# Substitutions in a minibinder against an IrrE N-terminal-like domain-containing protein

The target is an IrrE N-terminal-like domain-containing protein from Pseudonocardiaceae.

Target sequence: MGWLFSTTRNPEDPHQLRIAVHELGHAVAWQAGGLTVGRIKHTGDEGACRVTYYPEPDQLHAFAIGCWAGFEAEDRWMRAAKRGRAKRTNSAHDLDLYRTAVRELRREYGTRLSESKARSQARTLVARRWALIERTAPVLIRQGRIHL

Starting minibinder: SYADGTKIEMVLFRGKSGFSPEIIYHDKNEKLKKLSKKIRKRVEEVKNNAEKLQELIKKVKEIRKKAKNKKFRPYLILLIRILKIRRDQLRRQ

The two are predicted to dock like this:
């Protein structure tokens, strides 16, 4: 924890909770897909989720789904908190990585993954672990970093 | 355990600060390991300069054209996407 940051970590801050839920959405979805999830970090105004995967079709498929899971977790949280909907622009880099992974799946392995299917599977994985995400988000903010 | 040790490590980043995500290629093949390390060093040197990033993107695309390794090629494709994202961020500032 920095002693003179402009943003202090506050587990009750809804903007910080939104960010934490987003990263935990990635983490639970990638873990469910068999990918190795490393350290998850939260500085108060920034978040990060480390993932390691092998360049194989099943893992690339799971990676692509998990790229949407941050957005889908964020969207679920926003709706539950009555703060509107998640915005695609806040996930633009995740969605670019999703599109790249899907292109590679098709080109190298002949498999398809539509956006609607990826989003649906991401929502399912987020829903299955929602209690964990909700419980863990303030812990992530308070501690600044966790491993699942 | 994995026989060849090849893997891709990513950090997906959320927030207002600069270059993200970070992507690292791990391989026991010494030639590919050295090449990926050279690329990462160059990325760090040019990450805040859009035109040098464009030069690097062109070089990585040439490496991708010649790459026959099924595991190294996906890393290069993802890396090119990341570099383009950063280049475009810098051009919009």
């Amino acid at each position: 924890m920095g002693w003179l940051f402009s943003t202090t970590r506050n587990p009750e801050d809804p903007h910080q909770l939104r960010i934490a839920v987003h990263e935990l959405g990635h983490a639970v979805a990638w873990q469910a897909g068999g990918l190795t999830v490393g350290r998850i970090k939260h500085t108060g105004d920034e978040g990060a989720c480390r993932v390691t995967y092998y360049p194989e079709p099943d893992q690339l498929h799971a990676f692509a789904i998990g790229c949407w899971a941050g957005f889908e977790a964020e969207d679920r949280w926003m709706r539950a908190a009555k703060r509107g909907r998640a915005k695609r622009t806040n996930s633009a880099h995740d969605l670019d990585l999703y599109r790249t992974a899907v292109r590679e799946l098709r080109r190298e392995y002949g498999t398809r993954l539509s956006e609607s299917k990826a989003r649906s599977q991401a929502r399912t994985l987020v829903a299955r672990r929602w209690a964990l995400i909700e419980r863990t988000a303030p812990v992530l903010i308070r501690q600044g970093r966790i491993h699942l | 355990s994995y026989a060849d040790g090849t893997k891709i490590e990513m950090v997906l980043f959320r927030g207002k600060s600069g270059f993200s995500p970070e992507i690292i290629y791990h391989d026991k093949n010494e030639k590919l390991k050295k090449l990926s390390k050279k690329i990462r060093k160059r990325v760090e040197e040019v990450k805040n300069n859009a035109e040098k990033l464009q030069e690097l993107i062109k070089k990585v695309k040439e490496i991708r054209k010649k790459a026959k390794n099924k595991k190294f090629r996906p890393y290069l494709i993802l890396l090119i996407r990341i570099l383009k994202i950063r280049r475009d961020q810098l051009r919009r500032q």

All structures and binding outcomes here are computed predictions, not experimental measurements.

## 1. K7I

The predicted outcome of K7I is a loss of binding to the target. Binder K7, on the first strand, lies against target T52 and Y54, and with isoleucine there the binder cannot be placed reliably. Lysine's long, flexible chain may suit this surface better than a branched hydrophobe, though there are no new contacts to check that against. The starting sequence remains the working design.

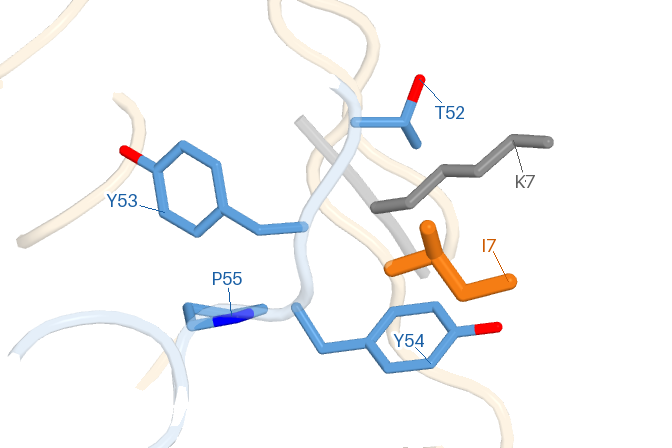
K7I beside target T52, Y53, Y54 and P55, with the old side chain gray, the new one orange and target residues blue. These views use one predicted model apiece and draw its polar contacts as dashes; the description keeps to bonds found in a majority of the models.

## 2. S17K

For the S17K variant, predicted affinity stays about level with the working design. Binder S17, in a loop, rests on target E46 and hydrogen bonds to it through both backbone and side chain. Lysine only grazes E46 despite the opposite charge, and binder E9 stops packing against target R50. These contacts apparently contribute little on balance. Serine stays.

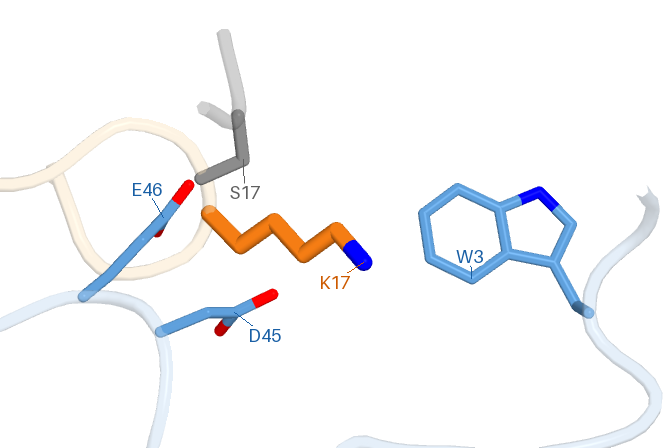
S17K with target W3, D45 and E46.

## 3. M10E

The bottom line on M10E is much poorer predicted binding. Binder M10 pairs its backbone with V51 on a target strand and sets its side chain against target F63. With glutamate, no convincing bound arrangement emerges. The likely reason is the cost of stripping water from a carboxylate in a nonpolar spot, and methionine is retained.

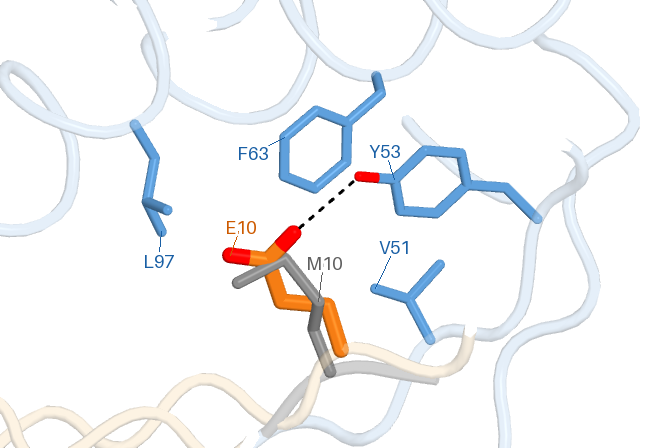
M10E among target V51, Y53, F63 and L97.

## 4. T6F

T6F results in a loss of predicted binding. Binder T6 sits in the loop before the first strand, touching target P55, whereas the phenylalanine variant has no well-defined position on the target. The ring may be too bulky here, but that is a guess. T6 stays.

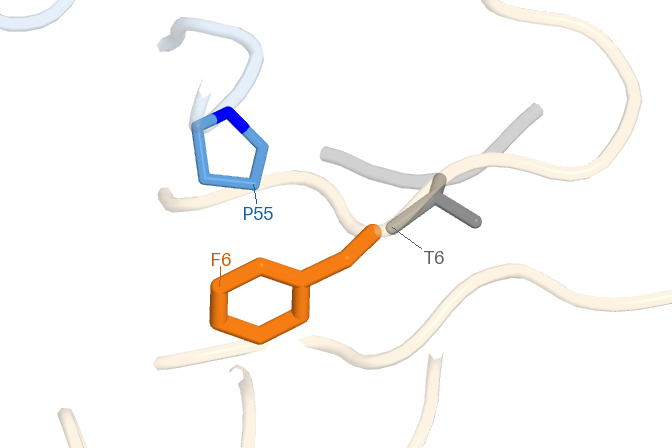
T6F next to target P55.

## 5. S20E

With S20E, computed affinity falls relative to the working design. Binder S20, on the second strand, makes no consistent contact with the target, yet glutamate leaves the binding mode uncertain. The contacts do not explain this, and the substitution is dropped.

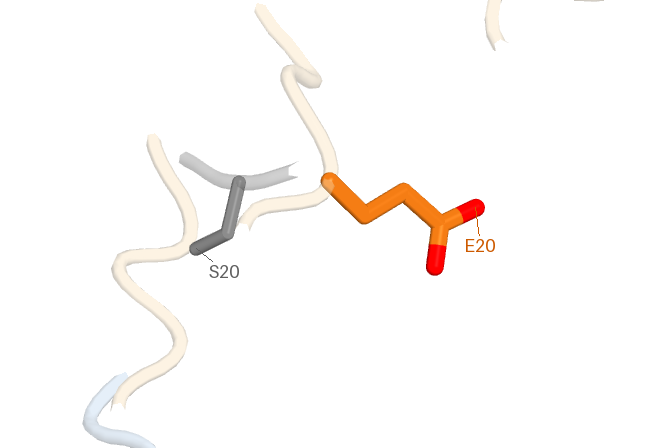
S20E, with no target residue close enough to be drawn.

## 6. Y2S

The bottom line on Y2S is that predicted binding is essentially unaffected. Binder Y2, in the N-terminal loop, leans on target Y54 and E56, while serine reaches only Y54. The ring therefore seems dispensable in this setting. The working design keeps tyrosine.

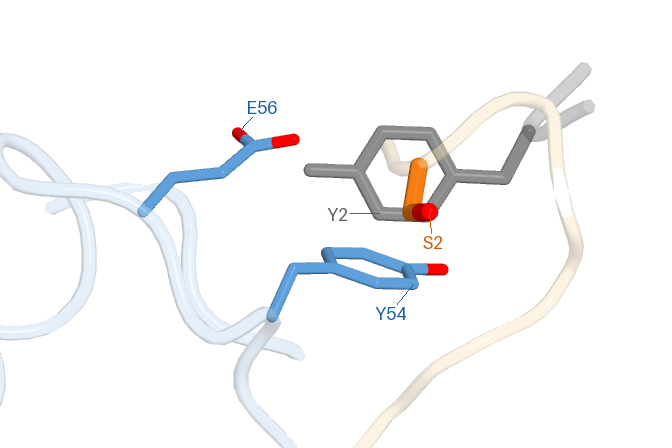
Y2S with target Y54 and E56.

## 7. R81T

The outcome of R81T is a large predicted gain in binding. Binder R81, on the third helix, touches target D96 but also brings its positive charge near target R103. Threonine keeps the D96 contact, adds packing against L97 and T100 on the same target helix, and hydrogen bonds to T100.

Elsewhere, binder I77 now meets target T100 and binder Y2 meets target Q59, although binder R64 comes near the like-charged target R107. A small, neutral side chain probably relieves repulsion and lets the helices fit more snugly. R81T enters the working design.

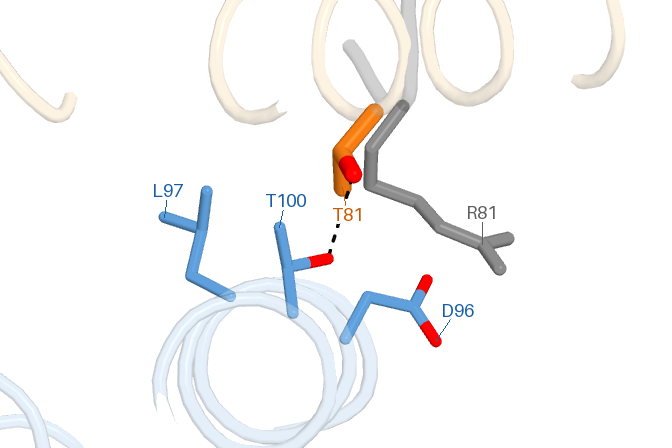
R81T against target D96, L97 and T100.

## 8. K7E

For K7E, predicted affinity drops below that of the new working design. Glutamate lies against target T52 and Y54 just as lysine does, so local packing offers no explanation. Farther off, binder Y2 leaves target Q59. Binder R14 trades its salt bridges with target E23 and D94 for one with E74, touching target N90 and approaching the positive target R18. Whether these shifts cause the loss is unclear. K7 stays.

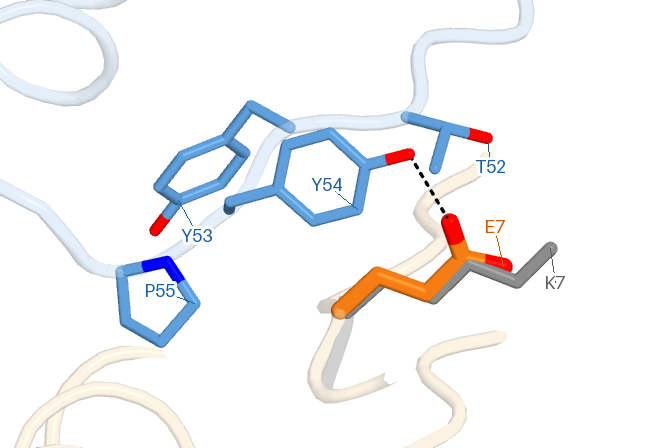
K7E beside target T52, Y53, Y54 and P55.

## 9. K7W and T81R

Taken together, K7W and T81R give much poorer predicted binding. Tryptophan preserves the packing of binder position 7 against target T52 and Y54. The restored binder R81 still touches target T100, but loses the hydrogen bond and the contacts with target D96 and L97, and again sits near target R103. Binder I77 also comes off T100. Undoing R81T plausibly accounts for much of the loss, although tryptophan's share cannot be separated. Neither is kept.

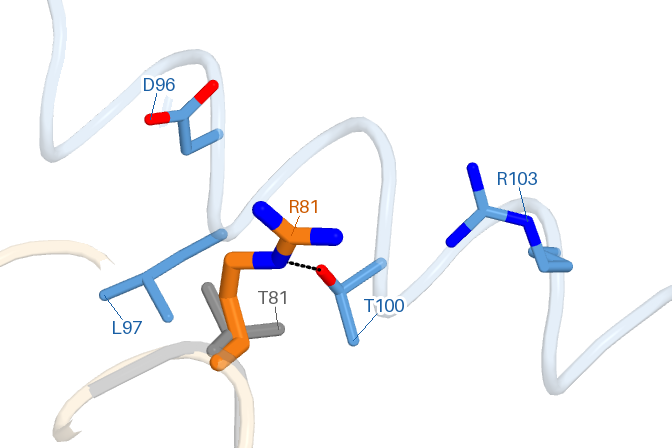
T81R with target D96, L97, T100 and R103.

## 10. R14L

The outcome of R14L is no real change in predicted binding. Binder R14, on the first strand, hydrogen bonds to target H22 and forms salt bridges with target E23 and D94. Leucine instead packs against target I19, H22 and N90, keeping the backbone hydrogen bond to target G47.

Nonpolar contact may compensate, or the salt bridges may be worth little once desolvation is paid for. Either way, their loss alone is a doubtful explanation for K7E. The working design retains R14.

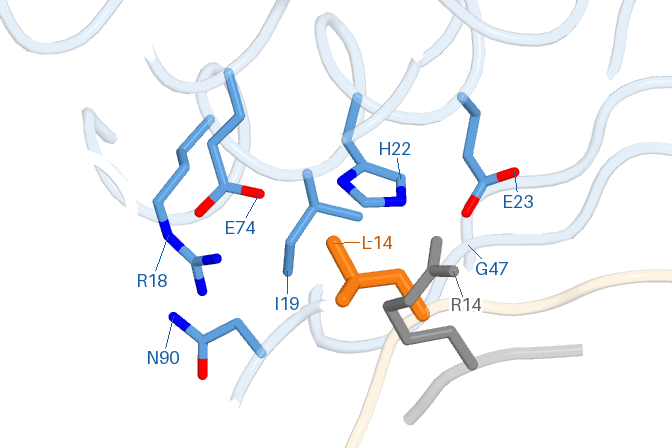
R14L among target R18, I19, H22, E23, G47, E74 and N90.

## 11. R64Q and I85N

With R64Q and I85N, modelled affinity stays roughly level. On the binder's second helix, Q64 removes the positive charge near target R107 and makes no lasting target contact. On its third helix, I85 touches target H93, whereas N85 hydrogen bonds to H93 and packs against both it and target D96.

Binder E22 gains a salt bridge to target R50, but binder R14 loses its bridge to target E23, and binder Y2 and P74 lose packing. The gains and losses may cancel, and neither substitution is carried forward.

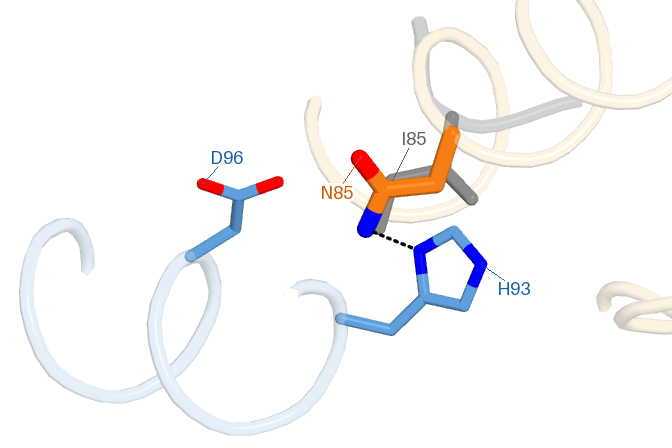
I85N with target H93 and D96.

## 12. L12V

L12V comes down to poorer predicted binding. Binder L12, on the first strand, sits against target W30 and L97 and pairs its backbone with target C49. Valine keeps all of these, so the contacts alone do not explain the result. Its shorter side chain presumably fills this hydrophobic site less completely. L12 stays.

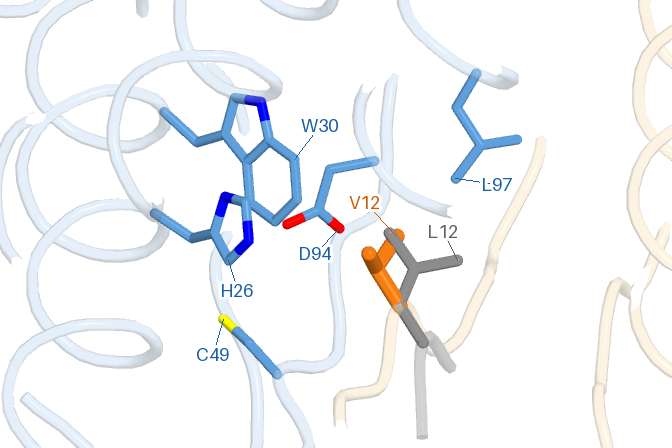
L12V among target H26, W30, C49, D94 and L97.

## 13. P74I

P74I brings a large gain in predicted binding. Binder P74, early in the third helix, touches only target E104. Isoleucine keeps that contact and reaches target P55, L60, E108 and Y109. Binder R73 is no longer close to the like-charged target R107, and binder Y2 adds contacts with target E56 and D58.

The larger hydrophobe probably fills space between the target's loop and helices, and restoring a backbone NH may also help the binder's helix. P74I joins R81T in the working design.

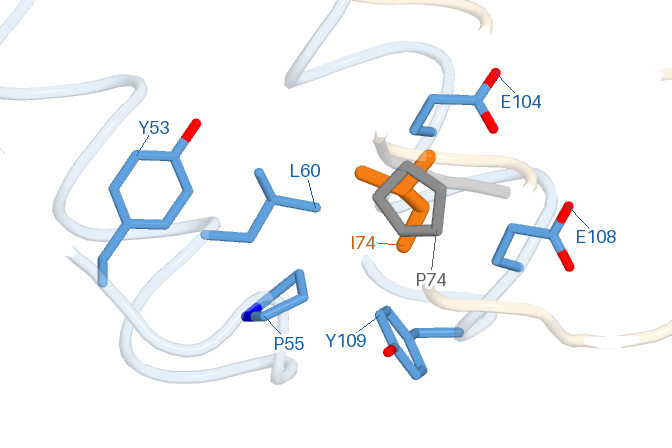
P74I among target Y53, P55, L60, E104, E108 and Y109.

## 14. P21A and D27T

For the variant with P21A and D27T, predicted affinity rises over the working design. Binder position 21 is on the second strand and position 27 is in a loop, and neither engages the target consistently before or after. Binder K16 gains packing against target D45, while binder K71 loses it with target E56, which hardly explains the improvement. Replacing proline could regularize the strand, but neither substitution is tested alone. Both are carried forward.

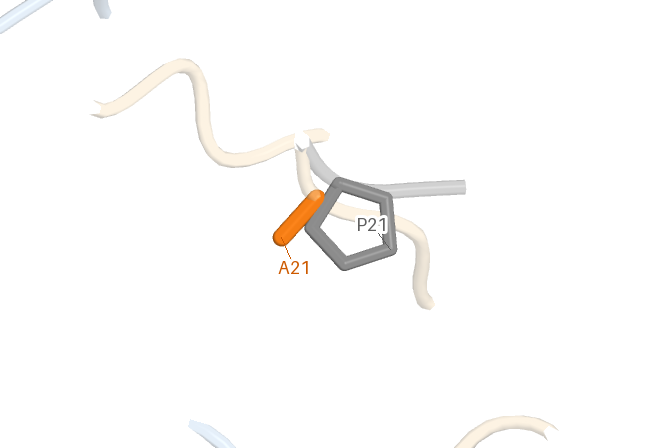
P21A, with no target residue near enough to be shown.

## 15. L12F and R14H

The bottom line on L12F with R14H is little change in predicted binding. Binder F12 keeps leucine's contacts and adds target F63, C67 and D94. Binder H14 replaces the salt bridges to target E23 and D94 with hydrogen bonds, keeps the bond to target H22 and touches target H93, but loses the bond to target N90. Backbone pairing survives at both positions. More contacts need not mean a better interface, though one substitution could be masking the other. Neither is kept.

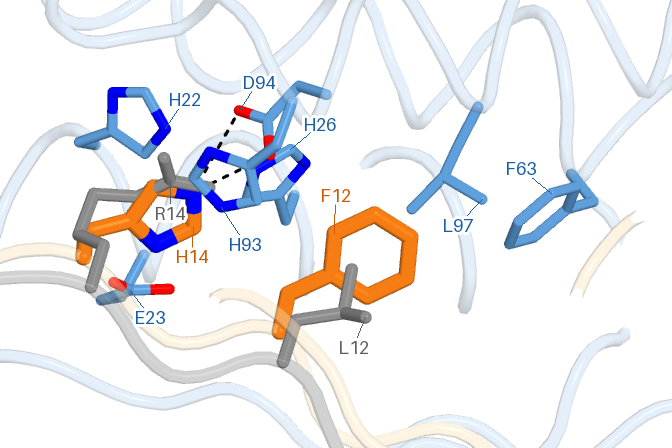
R14H and L12F among target H22, E23, H26, F63, H93, D94 and L97.

## The final design

The best design carries P21A, D27T, P74I and R81T. It is predicted to bind far better than the start, with a confidently modelled interface.

Final sequence: SYADGTKIEMVLFRGKSGFSAEIIYHTKNEKLKKLSKKIRKRVEEVKNNAEKLQELIKKVKEIRKKAKNKKFRIYLILLITILKIRRDQLRRQ

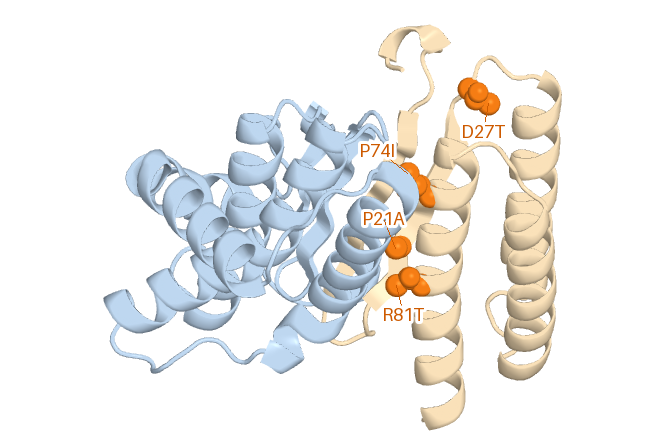
The final complex, with the target pale blue, the binder pale orange and side chains that differ from the start as orange spheres.

## What this target wants from a binder

The predictions favor a binder strand that pairs through positions 8, 10, 12 and 14 with the backbone of target Y53, V51, C49 and G47. Along that binder strand, they favor sizeable hydrophobes at 10 and 12, and lysine at 7. Position 14 is more permissive, accepting leucine as well as arginine.

The largest predicted gains lie on the binder's third helix. Position 74 does well with a hydrophobe such as isoleucine reaching toward target L60 and Y109, and position 81 with a small, neutral residue such as threonine that can hydrogen bond to target T100. Away from the interface, binder A21 and T27 are favored as a pair.

The binder features to avoid, on these predictions, are above all glutamate at 10 and arginine at 81. Proline at 74, valine at 12, isoleucine or glutamate at 7, phenylalanine at 6 and glutamate at 20 are also disfavored.